# Designing a nanobody against a Holophagaceae carrier domain

The target is a carrier domain-containing protein from Holophagaceae.

Target sequence: MPPKTQDEILQWVRAALKTNFQLDPRSVHLDSNLFTDLGLDSIDEVELAQHMQEFTGRRLAPDDFRVLCTVEDVVLSVQKMLEA

Starting nanobody, numbered sequentially: QVQLQESGGGLVQPGGSLRLSCAASGSTISDYDMGWYRQDPGKGRELVALITTFGYTGYAGSVKGRFTISRDNAKNTVYLEMSSLKPEDTAVYYCNADLLYGDRYGEDFWGQGTQVTVSS

Folding the sequences together gives this model.
Amino acid sequence: MPPKTQDEILQWVRAALKTNFQLDPRSVHLDSNLFTDLGLDSIDEVELAQHMQEFTGRRLAPDDFRVLCTVEDVVLSVQKMLEA
Amino acid sequence: QVQLQESGGGLVQPGGSLRLSCAASGSTISDYDMGWYRQDPGKGRELVALITTFGYTGYAGSVKGRFTISRDNAKNTVYLEMSSLKPEDTAVYYCNADLLYGDRYGEDFWGQGTQVTVSS
């Protein structure tokens, strides 16, 4: 059952970051920077985009991918993908 | 305050299957993200699988395609179905309940663990 709220999408982000990148969900907040706060690199960001597409069943637009900087950006992008 | 009790561990041959159960009491698990972890001697606990309050599941790469986590909120129980078991799956398996995504932070809860041994 896919999530419908931004809070549920954030729960997914935390679960995905924990599962795939071994990040502590307690350190993941909406304003967390993917690179400087969470330590992801460009390869990790591509992998995260792949997980977003797997979760939603939708493609992530290249323009939306280029602007992913914070956890909130990921949440809003996932929300946009689910609203197709 | 939730109390977790794992069951279903044991000795199994390679290629075999087991079903672990984690029965919760003291509180409903419906507000908790649930997970299974395992621990090898001399290492920390490794996440095996998690399931969120809304049913999203995630798996460690080493078990993906072989293990399935599920939850039954009506029975207050979480399961780990393990198939195609390998000797490297040998470990103590722990159930975890985590309230991180609700209104209350700070506490997670662990069971006492159940031993899984995969050996010929």
């Amino acid at each position: 059952m896919p999530p419908k709220t931004q809070d549920e999408i954030l729960q997914w982000v935390r679960a995905a970051l924990k599962t795939n990148f071994q990040l502590d969900p307690r350190s993941v907040h909406l304003d967390s920077n993917l690179f400087t706060d969470l330590g992801l690199d460009s390869i990790d960001e591509v992998e995260l985009a792949q997980h977003m597409q797997e979760f939603t069943g939708r493609r992530l637009a290249p323009d939306d991918f280029r602007v992913l900087c914070t956890v909130e950006d990921v949440v809003l992008s996932v929300q946009k993908m689910l609203e197709a | 305050q939730v109390q977790l009790q794992e069951s279903g561990g044991g000795l199994v041959q390679p290629g075999g299957s087991l079903r672990l159960s984690c029965a919760a009491s003291g509180s409903t698990i419906s507000d908790y993200d649930m997970g299974w972890y395992r621990q090898d001697p001399g290492k920390g606990r490794e996440l095996v699988a998690l399931i969120t309050t809304f049913g999203y599941t995630g798996y460690a790469g080493s078990v993906k395609g072989r293990f399935t986590i599920s939850r039954d909120n009506a029975k207050n129980t979480v399961y780990l179905e393990m198939s195609s078991l390998k000797p490297e799956d040998t470990a103590v398996y722990y159930c975890n309940a985590d309230l991180l995504y609700g209104d209350r932070y700070g506490e997670d809860f662990w069971g006492q663990g159940t031993q899984v041994t995969v050996s010929s």

All structures and binding effects described here are computed predictions rather than measurements.

## Contacts of CDR2 and CDR3

The first trial changes the binder's glycine 58 to threonine in CDR2. Can this variant out-bind the template, the best design so far? No, it is predicted to fall short. Gly58 only grazes target Thr19, whereas threonine rests against Ala15 and Thr19. Binder Tyr56 also gains a hydrogen bond to target Trp12, so the contacts do not explain the loss.

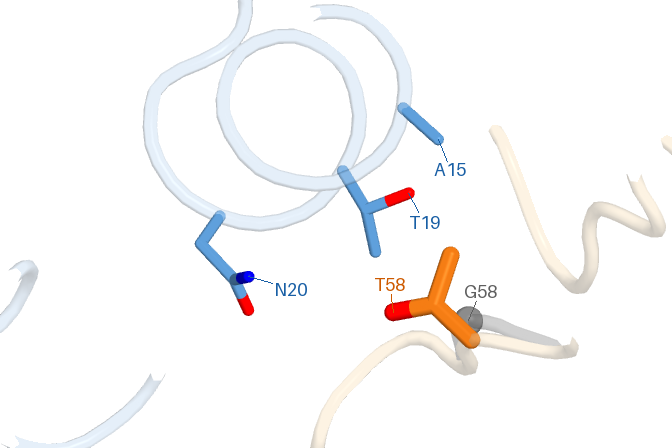
Glycine 58 to threonine, with the old residue gray, the new one orange and target Ala15, Thr19 and Asn20 blue. Dashes in these pictures mark polar contacts in a single prediction; the text goes by what most predictions agree on, which may be fewer bonds.

Does aspartate 98 to lysine, in CDR3, improve binding, or is it a liability? It is a predicted liability. Asp98 forms a salt bridge with target Arg26, while lysine lies against target Gln50 in a different pose. A positive charge probably repels the arginine.

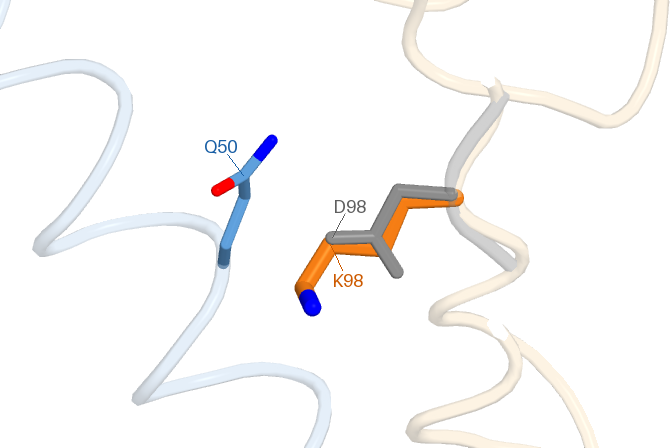
Aspartate 98 to lysine near target Gln50, with the old binder overlaid on the new pose.

How is binding affected by threonine 52 to tyrosine in CDR2? Negatively, in the prediction. Thr52 brushes target Gln11 and Ala15, and tyrosine presses against Trp12 and Ala15. CDR3 gains contacts, but framework Tyr37 and Leu47 lose target Lys18, and binder Leu50 loses Ala15. The ring may wedge these neighbors away.

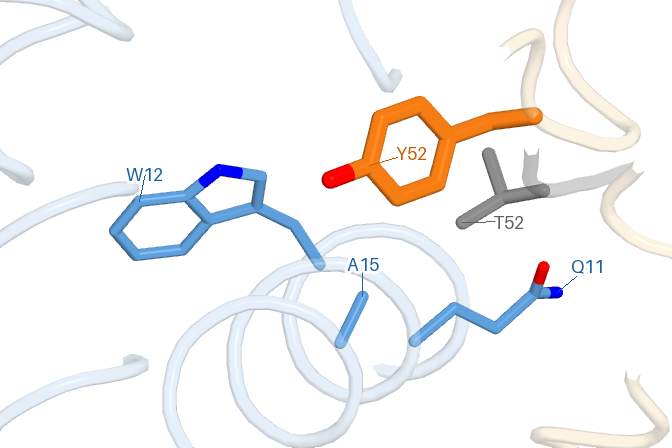
Threonine 52 to tyrosine beside target Gln11, Trp12 and Ala15.

## The helical face and its surroundings

Take phenylalanine 54 to serine in CDR2 with leucine 100 to glutamate in CDR3: does binding drop? Yes, it is predicted to drop sharply. Phe54 nestles among target Pro3, Glu8, Gln11, Trp12 and Phe55, and Leu100 covers Pro25. The variant has no reliable placement, plausibly because two nonpolar contacts turn polar at once.

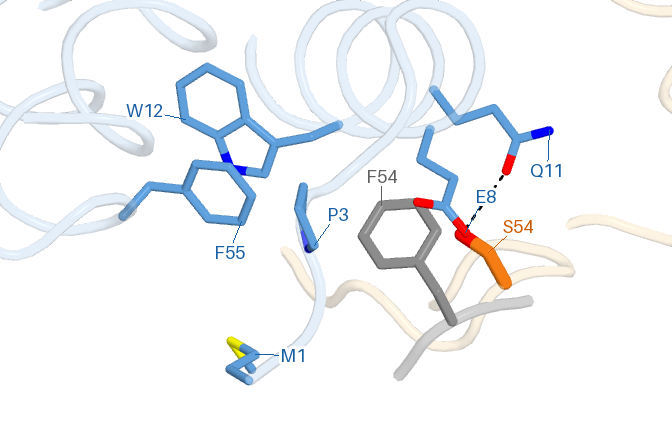
Phenylalanine 54 to serine among target Pro3, Glu8, Gln11, Trp12 and Phe55.

Can glycine 58 to threonine combined with aspartate 98 to lysine beat the template? No, it is expected to fall far short. No dependable pose emerges. Each change is unfavorable alone, and crowding near target Thr19 may compound repulsion from Arg26.

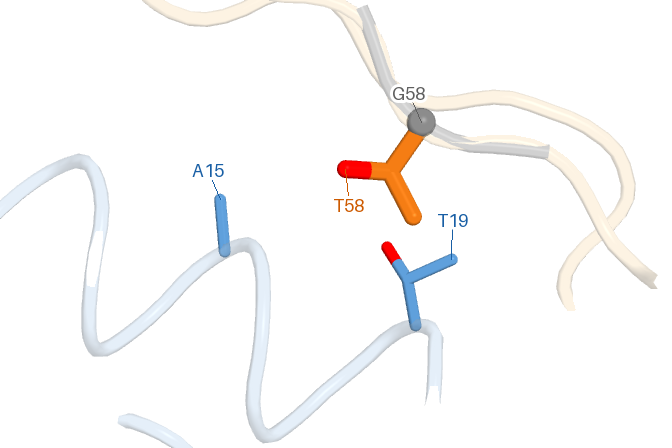
Glycine 58 to threonine near target Ala15 and Thr19, overlaid on the earlier design's pose.

Is tyrosine 56 to lysine, in CDR2, a help or a liability? It is a severe predicted liability. Tyr56 lies against target Trp12, Ala15 and Phe55, and with lysine the model cannot settle on a pose. A flexible, charged chain seems a poor substitute for a ring on this hydrophobic patch.

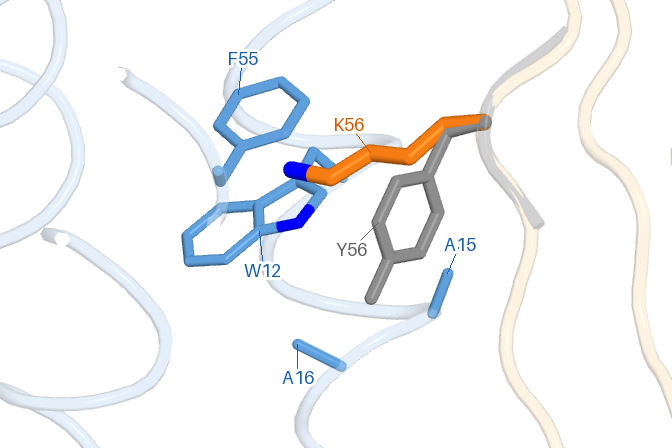
Tyrosine 56 to lysine near target Trp12, Ala15 and Phe55, overlaid on the earlier design's pose.

What do phenylalanine 54 to leucine and CDR3's glutamate 107 to serine do to binding? The predicted effect is strongly negative, and the pose becomes uncertain. Binder Glu107 hardly reaches target Arg26, so losing Phe54's broad ring contact is the likelier cause, though this trial cannot separate them.

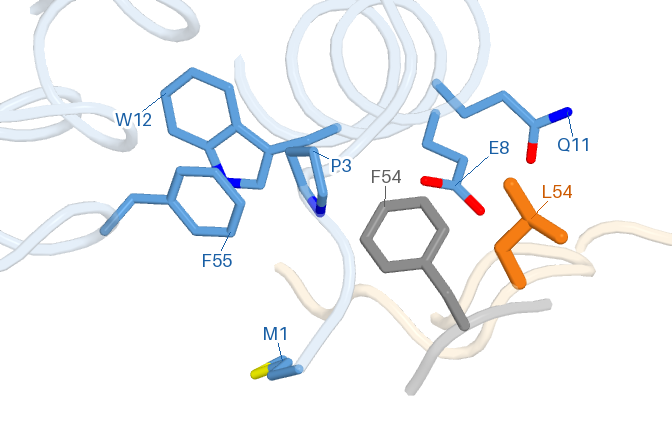
Phenylalanine 54 to leucine among target Pro3, Glu8, Gln11, Trp12 and Phe55.

Consider glycine 58 to tyrosine with CDR3's aspartate 108 to serine: does binding drop? Yes, steeply in the model, which finds no trustworthy pose. The original residues only skim target Thr19 and Arg26, respectively. Either added bulk or lost negative charge could be responsible.

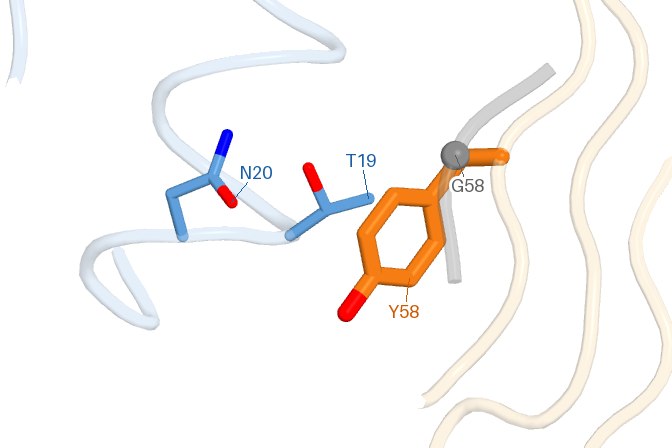
Glycine 58 to tyrosine beside target Thr19 and Asn20.

## CDR3 and the loop around target Arg26

Can the aspartate 98 to leucine variant out-bind the template? Yes, it is predicted to, and it becomes the template. Leucine trades the salt bridge to target Arg26 for packing against Pro25 and Arg26. Binder Tyr105 gains a hydrogen bond to Arg26's backbone, while Tyr37 loses its bond to Lys18. Covering the proline and arginine's hydrocarbon stem may be worth more than an exposed charge pair.

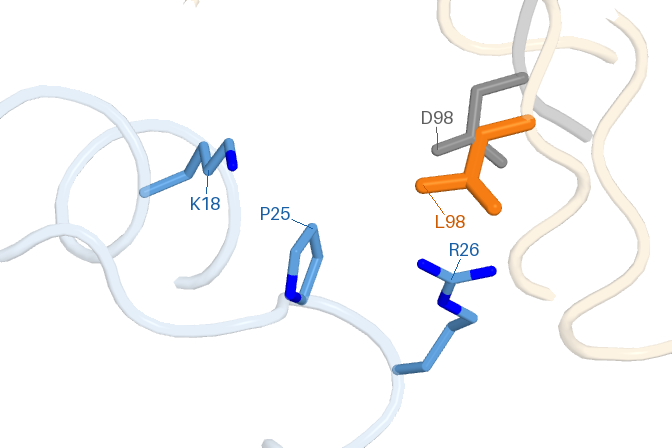
Aspartate 98 to leucine near target Lys18, Pro25 and Arg26.

Do leucine 100 to tryptophan and glycine 106 to tyrosine, both in CDR3, help or hurt? They improve predicted binding, and both join the template. Trp100 adds target Arg14 to leucine's contacts with Pro25 and Arg26. Tyr106 leans on Arg26, replacing glycine's backbone hydrogen bond. Binder Leu47 and Leu50 reach target Thr19 and Asn96 bonds to Arg26, although Tyr105 loses Arg14 and Phe54 loses Gln11. Flat rings often suit arginines, but neither change can be credited alone.

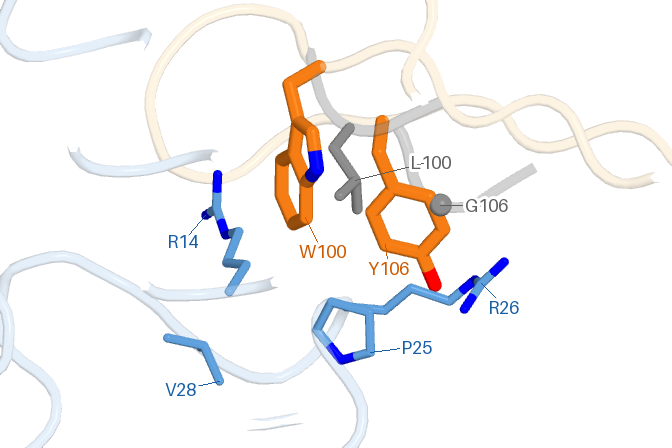
Leucine 100 to tryptophan and glycine 106 to tyrosine around target Arg14, Pro25 and Arg26.

How does binding respond to asparagine 96 to aspartate with arginine 104 to phenylalanine, both in CDR3? Very negatively, by prediction. Position 96 turns its hydrogen bond with target Arg26 into a salt bridge. Phe104 still touches target His29 but gives up arginine's salt bridge to Asp31. That loss, or the cost of stripping water from Asp96, may outweigh the new pairing.

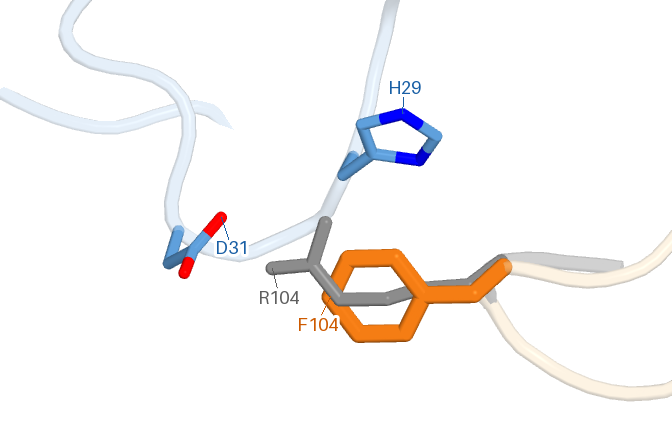
Arginine 104 to phenylalanine beside target His29 and Asp31.

Judge leucine 98 to tryptophan: does binding drop? Yes, the computed drop is large. Leu98 sits against target Arg26, whereas tryptophan merely grazes Lys18. Binder Tyr37 and Phe54 regain contacts, but Asn96 and Asp108 lose their hydrogen bond and salt bridge to Arg26. The ring appears too large for this spot.

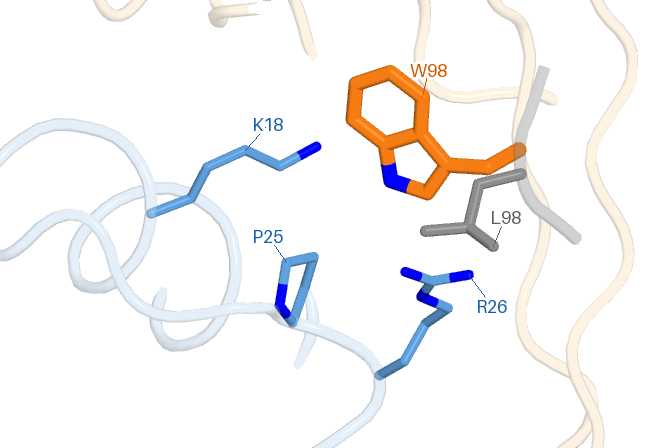
Leucine 98 to tryptophan near target Lys18, Pro25 and Arg26.

## CDR2 along the target's helices

Can glycine 58 to histidine outdo the template? No, it is predicted to fall far short. Glycine's light touch on target Thr19 gives way to an unresolved pose. Together with the threonine and tyrosine trials, this suggests little room for a side chain.

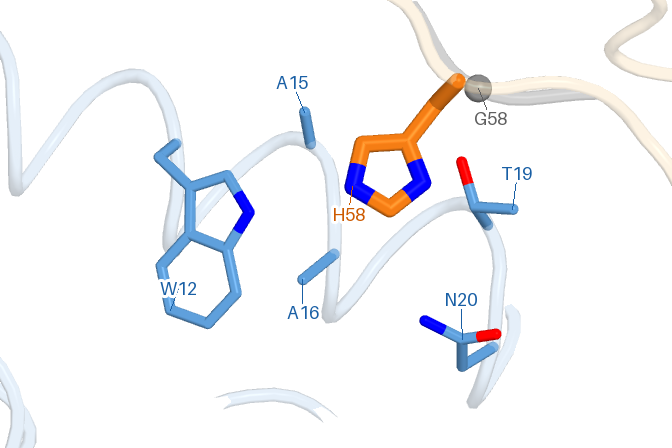
Glycine 58 to histidine near target Ala15, Thr19 and Asn20.

Are phenylalanine 54 to tyrosine and aspartate 108 to glycine an improvement or a liability? They are a major predicted liability. In a different pose, Tyr54 leaves the target's Pro3, Glu8, Trp12 and Phe55 to hydrogen-bond with Arg59. Gly108 has no lasting contact where aspartate paired with Arg26. Both ends of the original interface are disturbed, so the cause is ambiguous.

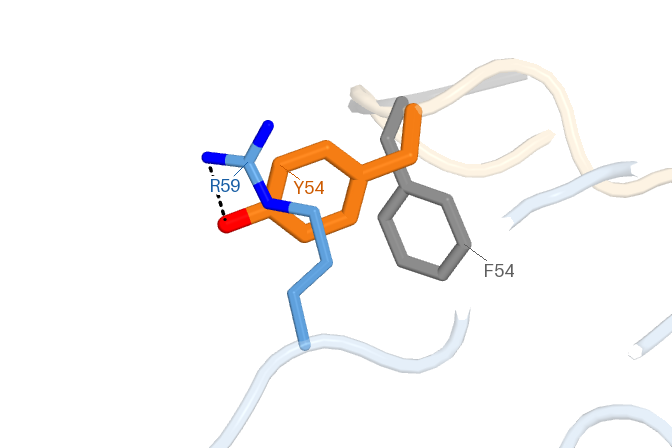
Phenylalanine 54 to tyrosine near target Arg59, with the old binder overlaid on the new pose.

How is binding affected by phenylalanine 54 to tyrosine with tyrosine 106 to glycine? Again very negatively, in the model. The pose shifts, Tyr54 exchanges phenylalanine's pocket for target Gln11, and Gly106 scarcely meets Arg26. Binder Trp100 also loses Pro25. The added hydroxyl may suit the pocket poorly, but tyrosine is never tested alone here.

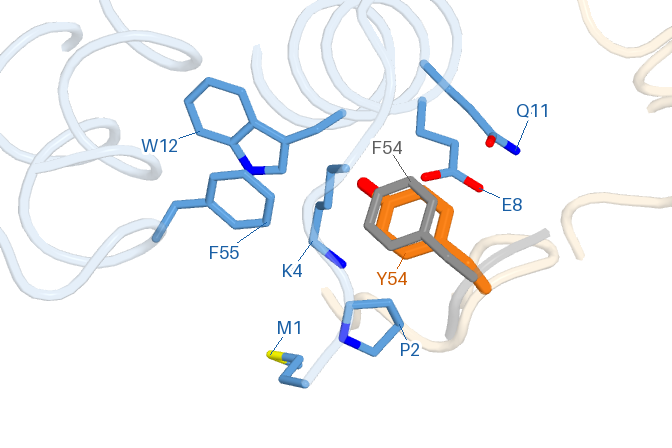
Phenylalanine 54 to tyrosine near target Glu8, Gln11, Trp12 and Phe55.

With CDR2's threonine 53 to phenylalanine and leucine 98 to tryptophan, does binding drop? Yes, it is expected to drop heavily. Phe53 swaps a hydrogen bond to target Gln11 for contact with Glu8. Trp98 makes no stable contact, and binder Asn96 and Asp108 again release Arg26. Tryptophan alone is already very costly, so Phe53's share is unclear.

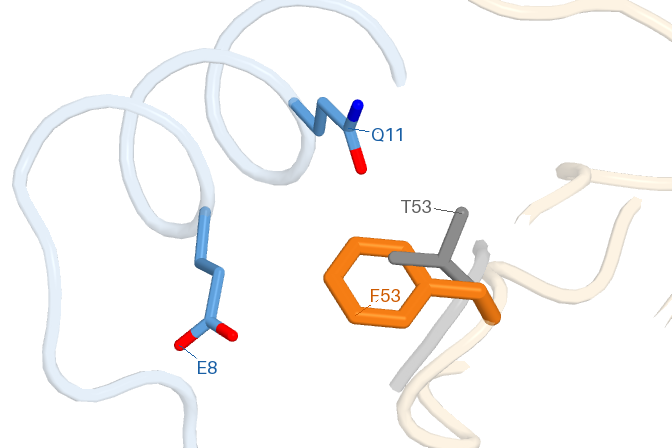
Threonine 53 to phenylalanine beside target Glu8 and Gln11.

## The middle of CDR3

Can tryptophan 100 to phenylalanine with tyrosine 106 to isoleucine out-bind the template? Yes, it can in the prediction, and both changes are kept. Phe100 retains target Arg14, Pro25 and Arg26, while Ile106 leaves Arg26 and finds no steady partner. Binder Tyr105 now rests on Arg26, Gly102's backbone bonds to Arg14, and Thr53 packs against Gln11. Binder Phe54, Asn96 and Arg104 each lose a contact. The smaller side chains may together let CDR3 settle better.

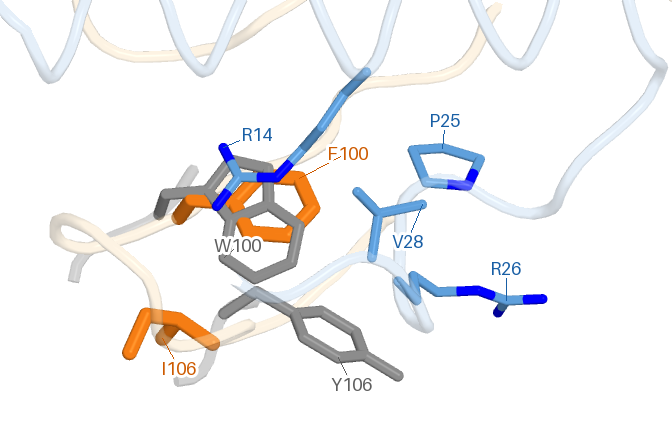
Tryptophan 100 to phenylalanine and tyrosine 106 to isoleucine around target Arg14, Pro25 and Arg26.

Does aspartate 103 to valine improve binding, or is it a liability? It is a large predicted liability. Asp103 touches target His29 and Leu30 and hydrogen-bonds to Leu30's backbone. Valine contacts Leu10 and Leu30 and bonds to Arg14 through its own backbone, while binder Leu98 loses Arg26. Its side chain cannot accept a hydrogen bond, which probably removes an anchor for the loop.

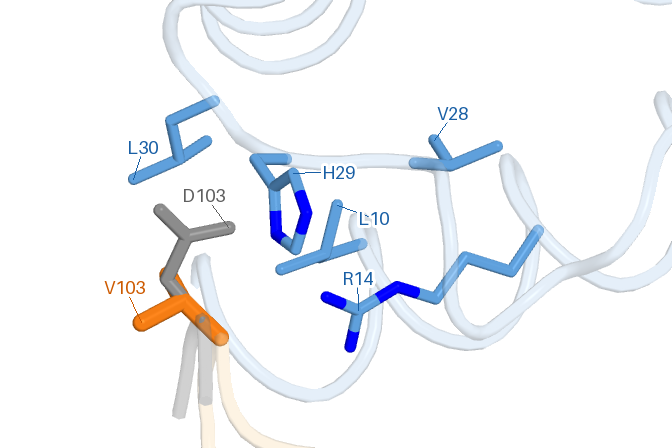
Aspartate 103 to valine near target Leu10, Arg14, His29 and Leu30.

## What this target wants

The best design carries aspartate 98 to leucine, leucine 100 to phenylalanine and glycine 106 to isoleucine. It is predicted to bind far better than the start, with a confidently modelled interface.

Final sequence: QVQLQESGGGLVQPGGSLRLSCAASGSTISDYDMGWYRQDPGKGRELVALITTFGYTGYAGSVKGRFTISRDNAKNTVYLEMSSLKPEDTAVYYCNALLFYGDRYIEDFWGQGTQVTVSS

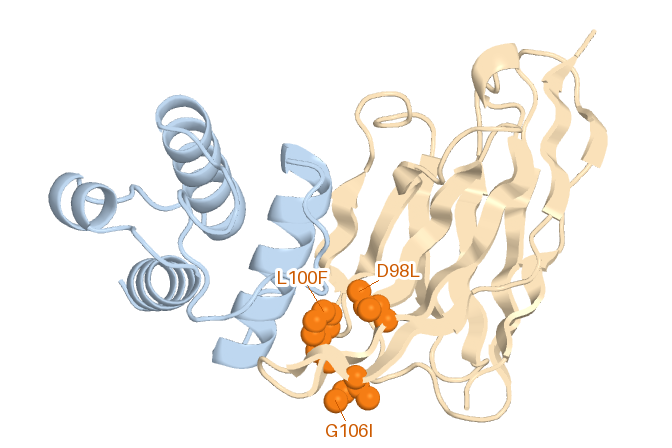
The final complex, with the target pale blue, the binder pale orange and side chains differing from the start as orange spheres.

On the helical face, the predictions favor rings at binder positions 54 and 56: phenylalanine against target Pro3, Glu8, Gln11 and Phe55, and tyrosine against Trp12, Ala15 and Phe55. Small threonines at 52 and 53 meet Gln11, and position 58 does best as glycine. Binder Tyr37, Leu47 and Leu50 cover target Lys18.

Around target Pro25 and Arg26, they favor a medium-sized hydrophobic residue at 98 and an aromatic at 100 that also reaches Arg14. Binder Tyr105 and Asp108 flank Arg26, and Asp103 supplies a hydrogen-bond acceptor for target Leu30's backbone.

The predictions argue against bulk at 52 or 58, lysine at 56 or 98, tryptophan at 98 and valine at 103. They also discourage replacing Phe54 or Asp108, although those are only changed in combinations.